Scientist: The target is a carrier domain-containing protein from Actinomycetes, possibly just one domain of it: MNATLDELCSILMELGARQDELTPGSRLRSGLGLDSTETAQLELEIEERLHTQVDLWDRHDYSLAELAELVDGEAETEDRDEHRATGGGTR

The starting binder is this nanobody: DVQLVESGGGLVQPGGSLRLSCAASGFTSRIDFMGWFRQAPGKEREFIGGISTGDGRTYYAVSVKGRFTISRDNSKNTLYLQMNSLRPEDTAVYYCAAFVPSSYTGQYWTMYWGQGTLVTVSS

The two are predicted to dock like this:
């Protein structure tokens, strides 16, 4: 039951990751070495293929498992929590 | 001092166009990527697109693809966002961001943000 994780691995391999680098614990930045351009590509591919917007531009270095959970959580929640969007306090 | 200054926001009717500018100054390290983000009232910040400074490739979110165009001038100090076919849903504060890579210690980039420019699309 890891369809989201499988799709994320597919996207990452298209960006140049080797399959043996792709484990649930692999970190996008410290493990896979994604730069800002690749992060943009990943975020946009997630929107296009998984129909989910995620914010990958904060300072958190997601593992693949964490990213899959983030994607699944956004996909199951049809309404966004507006409290996080009071972001005037987090510039 | 590092500074990003957005301009060009305003009130426009649905179907209209606006051109936003972002002037970057004070950077002593190479900028690898520049991007546009927006935040509508009560919503989370949304990445809408950007440009890689190395090869000039542009990237767009599905919500704006085909309507917005990102470009950078020859001096490479100014980022532009040409917004066409504007919709009420495009109403937001638009932010410019610049990403400077870190070369050591596991850090990946430092993000610099402008103060934002308001775009209102309304009849």
């Amino acid at each position: 039951m890891n369809a989201t994780l499988d799709e994320l691995c597919s996207i990452l391999m298209e960006l140049g990751a080797r399959q043996d680098e792709l484990t649930p614990g692999s970190r996008l930045r410290s493990g896979l070495g994604l730069d800002s351009t690749e992060t943009a590509q990943l975020e946009l591919e997630i929107e296009e293929r998984l129909h989910t917007q995620v914010d990958l531009w904060d300072r958190h270095d997601y593992s693949l498992a964490e990213l899959a959970e983030l994607v699944d959580g956004e996909a199951e929640t049809e309404d966004r929590d507006e409290h996080r969007a009071t972001g005037g306090g987090t510039r | 001092d590092v500074q990003l200054v957005e301009s060009g926001g305003g009130l426009v009717q649905p179907g209209g166009s606006l051109r936003l500018s972002c002037a970057a100054s004070g950077f002593t390290s190479r900028i690898d990527f520049m991007g546009w983000f927006r935040q509508a009232p009560g919503k989370e910040r949304e990445f809408i697109g950007g440009i890689s400074t190395g090869d000039g490739r542009t990237y767009y979110a599905v919500s704006v693809k085909g309507r917005f165009t990102i470009s950078r001038d020859n001096s490479k100090n100014t980022l532009y966002l040409q917004m066409n076919s504007l919709r009420p849903e495009d109403t937001a504060v638009y932010y410019c961001a610049a990403f400077v890579p870190s070369s050591y210690t596991g850090q990946y980039w430092t993000m610099y943000w402008g103060q934002g420019t308001l775009v209102t699309v309304s009849s």

Where do they meet?

Colleague: On a helix and nearby loops of the target. The binder's F33, F47 and Y59 cover the helical face bearing S36, T37, A40, Q41 and L44. Its F37, F47, F99, W109 and M111 gather around the target's loop residue W57, and its R45 forms a salt bridge with target D55. Every structure and binding verdict here comes from computation rather than measurement.

Scientist: How does S52D, in CDR2, stack up against the start?

Colleague: Roughly level in predicted binding, so the start stays. Serine only grazes target T37, while aspartate rests against it and makes a hydrogen bond. The pose also shifts, and the added contact brings no clear benefit.

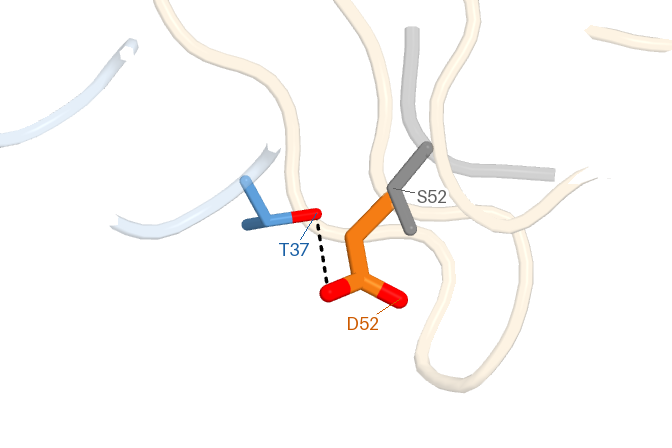
S52D is shown beside target T37, with the old side chain gray, the new one orange and the target blue. Each close-up shows one of several predicted models, with close polar atoms joined by dashes; the discussion ignores those that don't recur across predictions.

Scientist: How would binding shift with F33K, in CDR1?

Colleague: It is predicted to weaken. Phenylalanine lies against target S36, T37 and A40, and the lysine variant cannot be placed reliably. A flexible, charged chain is probably a poor substitute for a flat ring over those small residues.

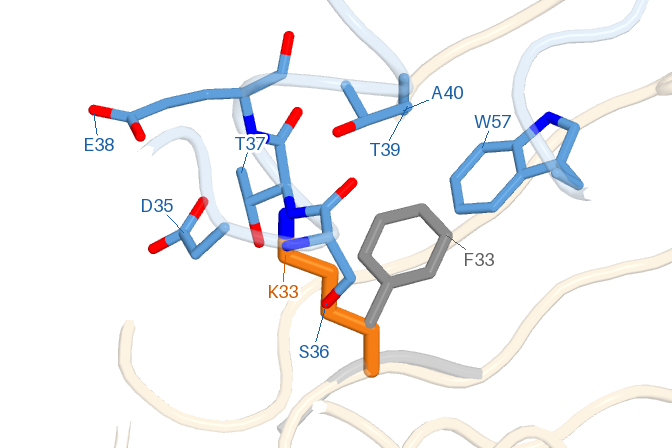
F33K is laid onto the earlier pose, near target S36, T37, A40 and W57.

Scientist: What is the net effect of D32T/Y59W/Y108L, one swap in each CDR?

Colleague: A predicted loss. Beforehand, binder D32 brushes target S36 and T37, Y59 leans on target T37 and Q41, and Y108 meets target R29 and S30 while hydrogen-bonding to D61. The variant's pose is uncertain, and no single swap can be blamed.

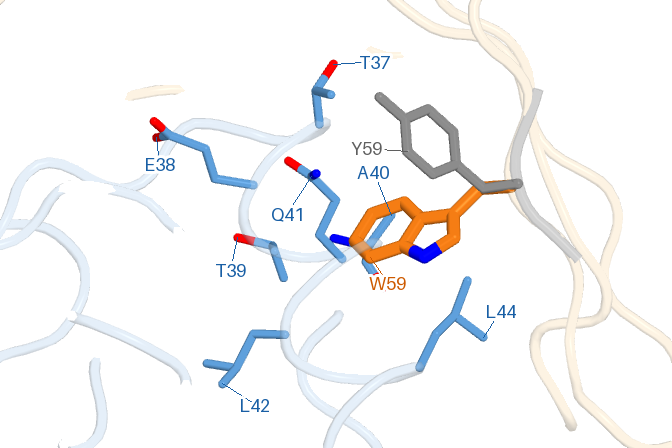
Y59W is overlaid on the earlier pose, near target T37, A40, Q41 and L44.

Scientist: How does Y59R alone compare with the start?

Colleague: It is predicted to fall behind. This CDR2 tyrosine covers target T37 and Q41, and arginine yields no dependable pose. That uncharged patch may suit a ring better than a long, positive chain.

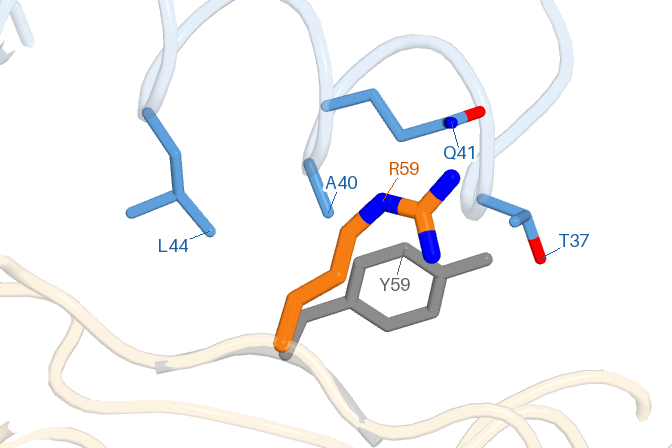
Y59R is placed on the earlier pose beside target T37, A40, Q41 and L44.

Scientist: What would S52Y do?

Colleague: The prediction is weaker binding. The small serine just reaches target T37, and with tyrosine the binder's placement is unclear. The ring may be too bulky there.

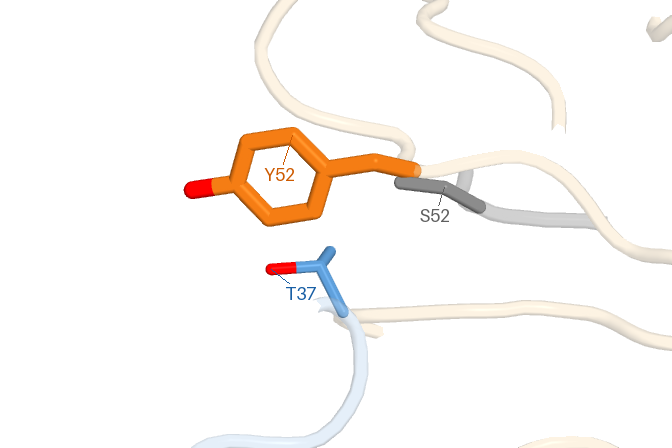
S52Y is shown next to target T37.

Scientist: And the net result of Y59N?

Colleague: A loss in computed binding, with no trustworthy pose. Asparagine can still form hydrogen bonds, but presumably cannot replace the broad surface that tyrosine lays on target T37 and Q41.

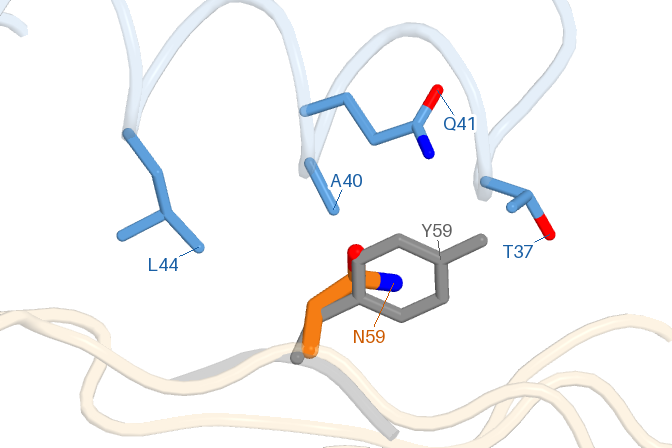
Y59N appears with target T37, A40, Q41 and L44.

Scientist: Where does D32N/Y59G/M111V rank?

Colleague: Behind the start in predicted binding. It removes a charge near target S36 and T37, deletes the ring on target T37 and Q41, and shortens a CDR3 side chain touching target W57. Without a reliable pose, the new contacts are unknown, though the result fits the other losses at binder position 59.

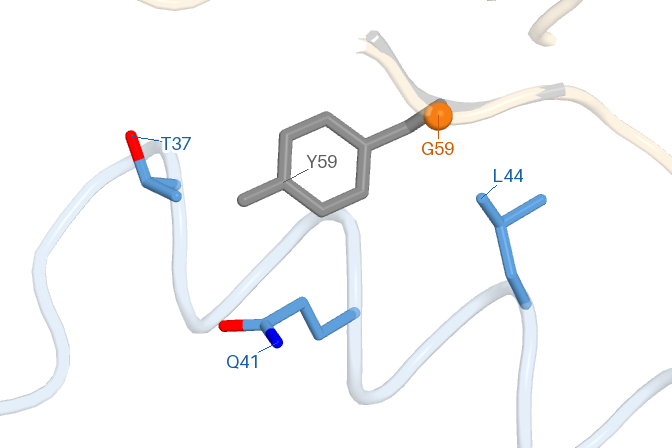
Y59G is laid onto the earlier pose beside target T37, Q41 and L44.

Scientist: How would binding respond to Y108V, in CDR3?

Colleague: It is expected to strengthen, making this the best design so far. Tyrosine's contacts with target R29, S30 and D61 disappear, and valine finds no consistent partner, so the contacts don't explain the gain. The pose shifts, and perhaps the smaller residue lets the binder settle better.

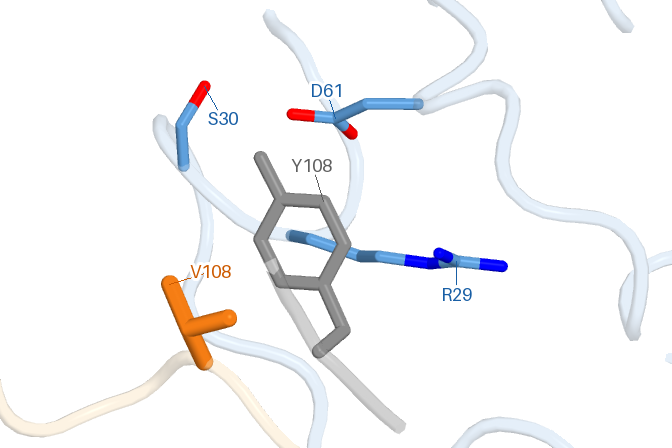
Y108V is shown with target R29, S30 and D61.

Scientist: With V108 carried forward, what is the net effect of F33W?

Colleague: A large predicted loss. Phenylalanine sits on target T37 and A40 in this design, whereas the tryptophan variant has no convincing placement. Being aromatic is apparently not enough, and the double ring may not fit against the helix.

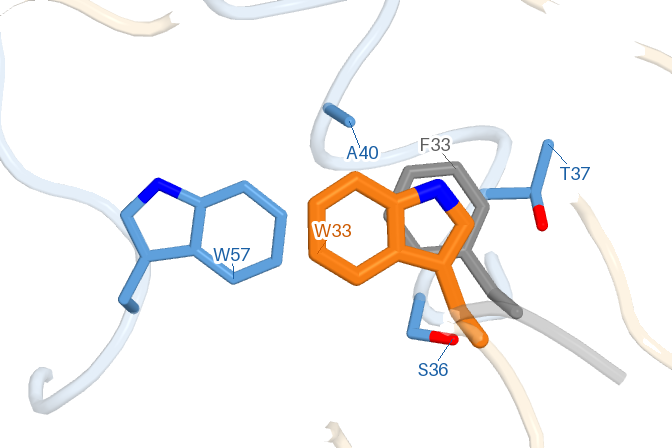
F33W appears among target S36, T37, A40 and W57.

Scientist: How does S52D/T53V, in CDR2, stack up against the best design so far?

Colleague: Ahead in the predictions, and both swaps are kept. Aspartate turns a glancing touch on target T37 into packing and a hydrogen bond. Binder position 53 has no stable target contact before or after, and binder F47 loses contact with target E43. S52D alone is level in the starting design, so the gain could reflect V53, the pairing or the V108 background.

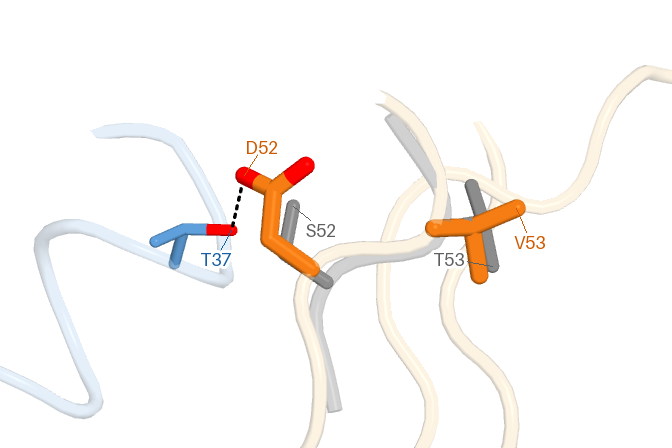
S52D and T53V are shown with target T37.

Scientist: How would binding move if that design took on D52N/V108N/M111A?

Colleague: It is predicted to strengthen, and all three carry forward. Binder N52 keeps the hydrogen bond to target T37, without the packing. Going into this step, V108 lies against target R29, G33, L34 and D35. Asparagine touches the first three and hydrogen-bonds to their backbone. Binder A111 gives up methionine's contact with target W57, while binder Q107 gains a hydrogen bond to target R29. This step alone cannot apportion the credit.

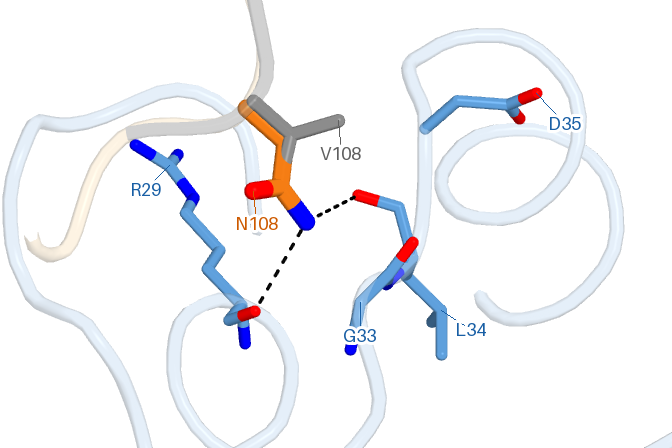
V108N is shown against target R29, G33, L34 and D35.

Scientist: What does N52S/Q107S/N108Y do on balance?

Colleague: It lowers predicted binding. Binder S52 only skims target T37, and S107 touches target G33 instead of bonding to R29. Binder Y108 rests on target R29 and S30 without asparagine's backbone bonds. Lost hydrogen bonds or the returning bulky ring could each contribute.

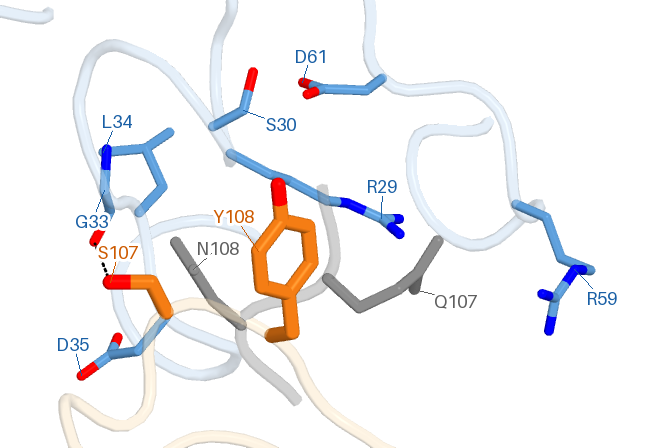
N108Y and Q107S appear near target R29, S30, G33, L34, D35 and D61.

Scientist: How does Y59L/W109Q compare with the best design so far?

Colleague: Far behind in modelled binding. Leucine still touches target T37 and Q41 and adds A40. In CDR3, tryptophan spans target R29, D35, S36, T39 and W57, but glutamine reaches only S36, with a hydrogen bond. Binder Q107 also loses its bond to target R29. Losing the broad indole is a plausible cause, though the swaps aren't separated.

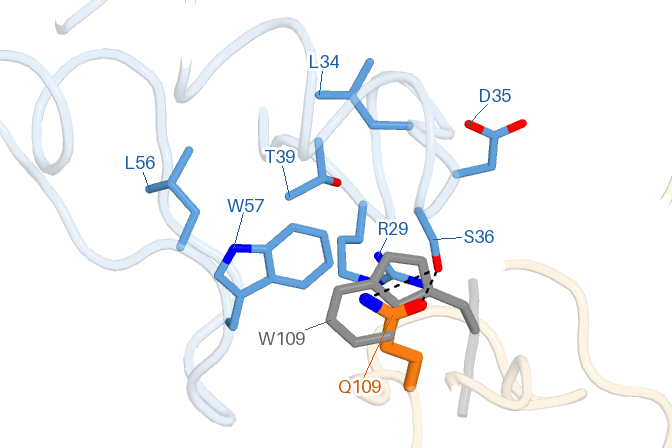
W109Q is shown among target R29, D35, S36, T39 and W57.

Scientist: How would binding shift with N108V?

Colleague: It is predicted to strengthen, so valine is kept. The backbone hydrogen bonds go, as does binder Q107's bond to target R29. However, valine fits against target R29, G33, L34 and D35, and the binder's framework W113 now meets target W57. Compact nonpolar packing may be worth more here than polar groups that must shed water to bond. This also suggests that the gain from D52N/V108N/M111A comes from D52N, M111A or both.

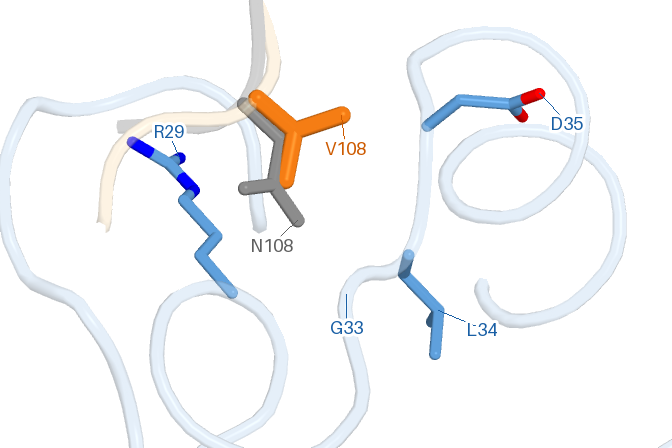
N108V appears beside target R29, G33, L34 and D35.

Scientist: What is the net effect of G106N, in CDR3?

Colleague: Essentially none is predicted, and glycine stays. Both residues only brush target R29, S30 and D61, consistent with a position at the rim of the interface.

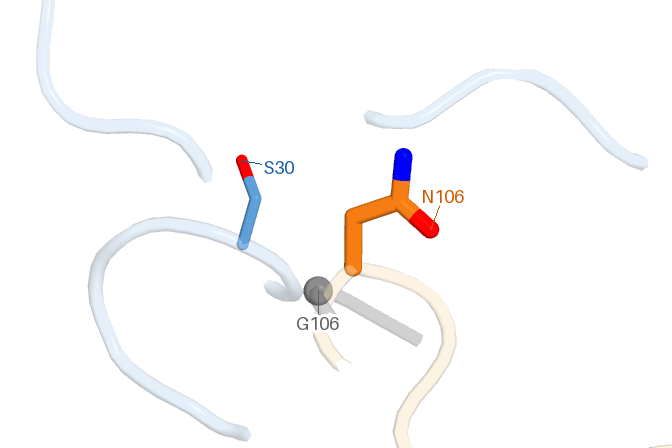
G106N is shown near target S30.

Scientist: Where does N52L/G106W stand?

Colleague: Far behind the best design so far, by prediction. Leucine touches target T37 but cannot supply asparagine's hydrogen bond, and tryptophan merely grazes target S30. The cost could come from the missing bond, from bulk disturbing CDR3, or from both.

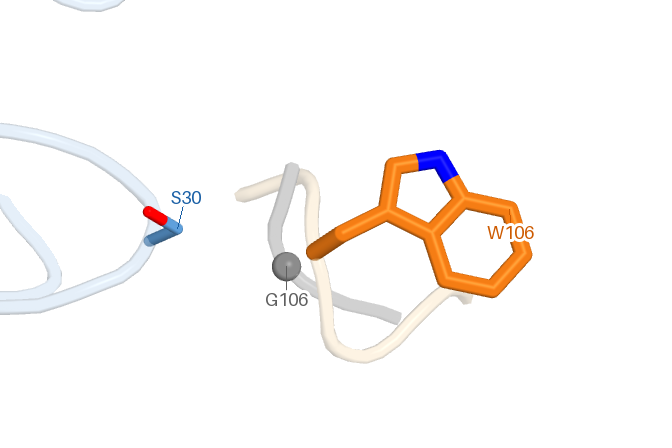
G106W is shown near target S30.

Scientist: What would happen to binding with F33Y/Y59E/V108A?

Colleague: It is expected to weaken sharply. Binder Y33 still covers target S36, T37 and A40, but brings a hydroxyl to accommodate. Binder E59 touches and hydrogen-bonds to target Q41 while losing T37, and A108 hardly reaches target R29, L34 and D35. Thinner packing at two positions may explain it, but no swap is isolated.

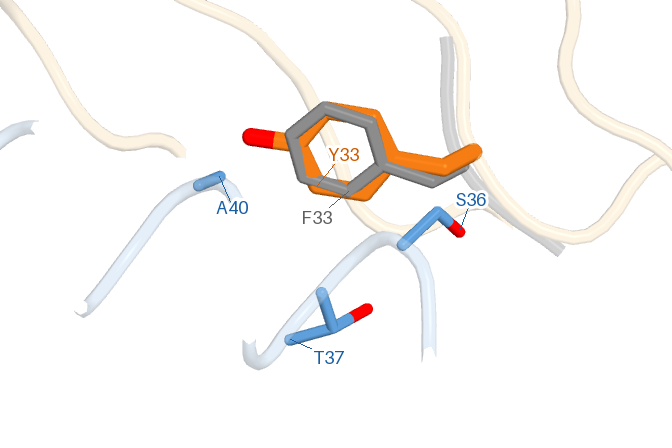
F33Y appears against target S36, T37 and A40.

Scientist: Which design ranks highest overall?

Colleague: The S52N/T53V/Y108V/M111A variant, which has a confidently modelled interface and is predicted to bind far better than the start. Its sequence is: DVQLVESGGGLVQPGGSLRLSCAASGFTSRIDFMGWFRQAPGKEREFIGGINVGDGRTYYAVSVKGRFTISRDNSKNTLYLQMNSLRPEDTAVYYCAAFVPSSYTGQVWTAYWGQGTLVTVSS

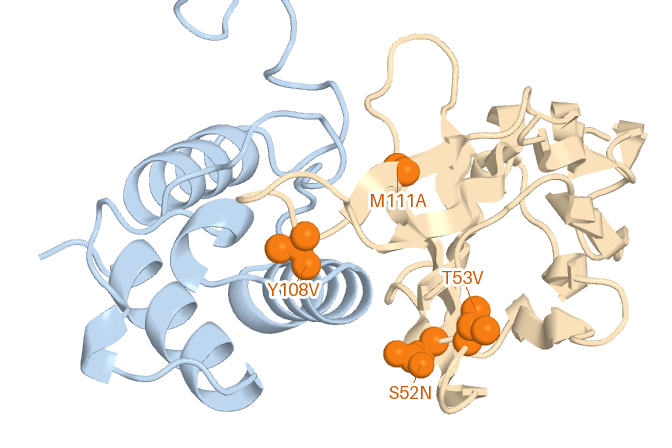
The whole final complex shows the target in pale blue and the binder in pale orange, with side chains that differ from the start as orange spheres.

Scientist: So what does this target want from a binder?

Colleague: The predictions favor aromatic cover on the target helix, from binder F33, F47 and Y59. They also favor a cluster around target W57, made of binder F37, F47, F99, W109 and W113, alongside the salt bridge from binder R45 to target D55. Of these, only F33, Y59 and W109 are varied, so the case for the others rests on contacts alone.

At binder position 108, compact valine against the target's R29, G33, L34 and D35 ranks above both tyrosine and asparagine. At binder position 52, the top designs have a modest polar side chain that hydrogen-bonds to target T37, although that bond alone doesn't ensure a gain. Binder position 111 can be as small as alanine.

The predictions argue against lysine or tryptophan at binder position 33, tyrosine at 52, and arginine or asparagine at 59. Every combination that replaces Y59 also loses. W109Q, V108A, F33Y, N52L and G106W deserve caution too, though each appears only alongside other swaps.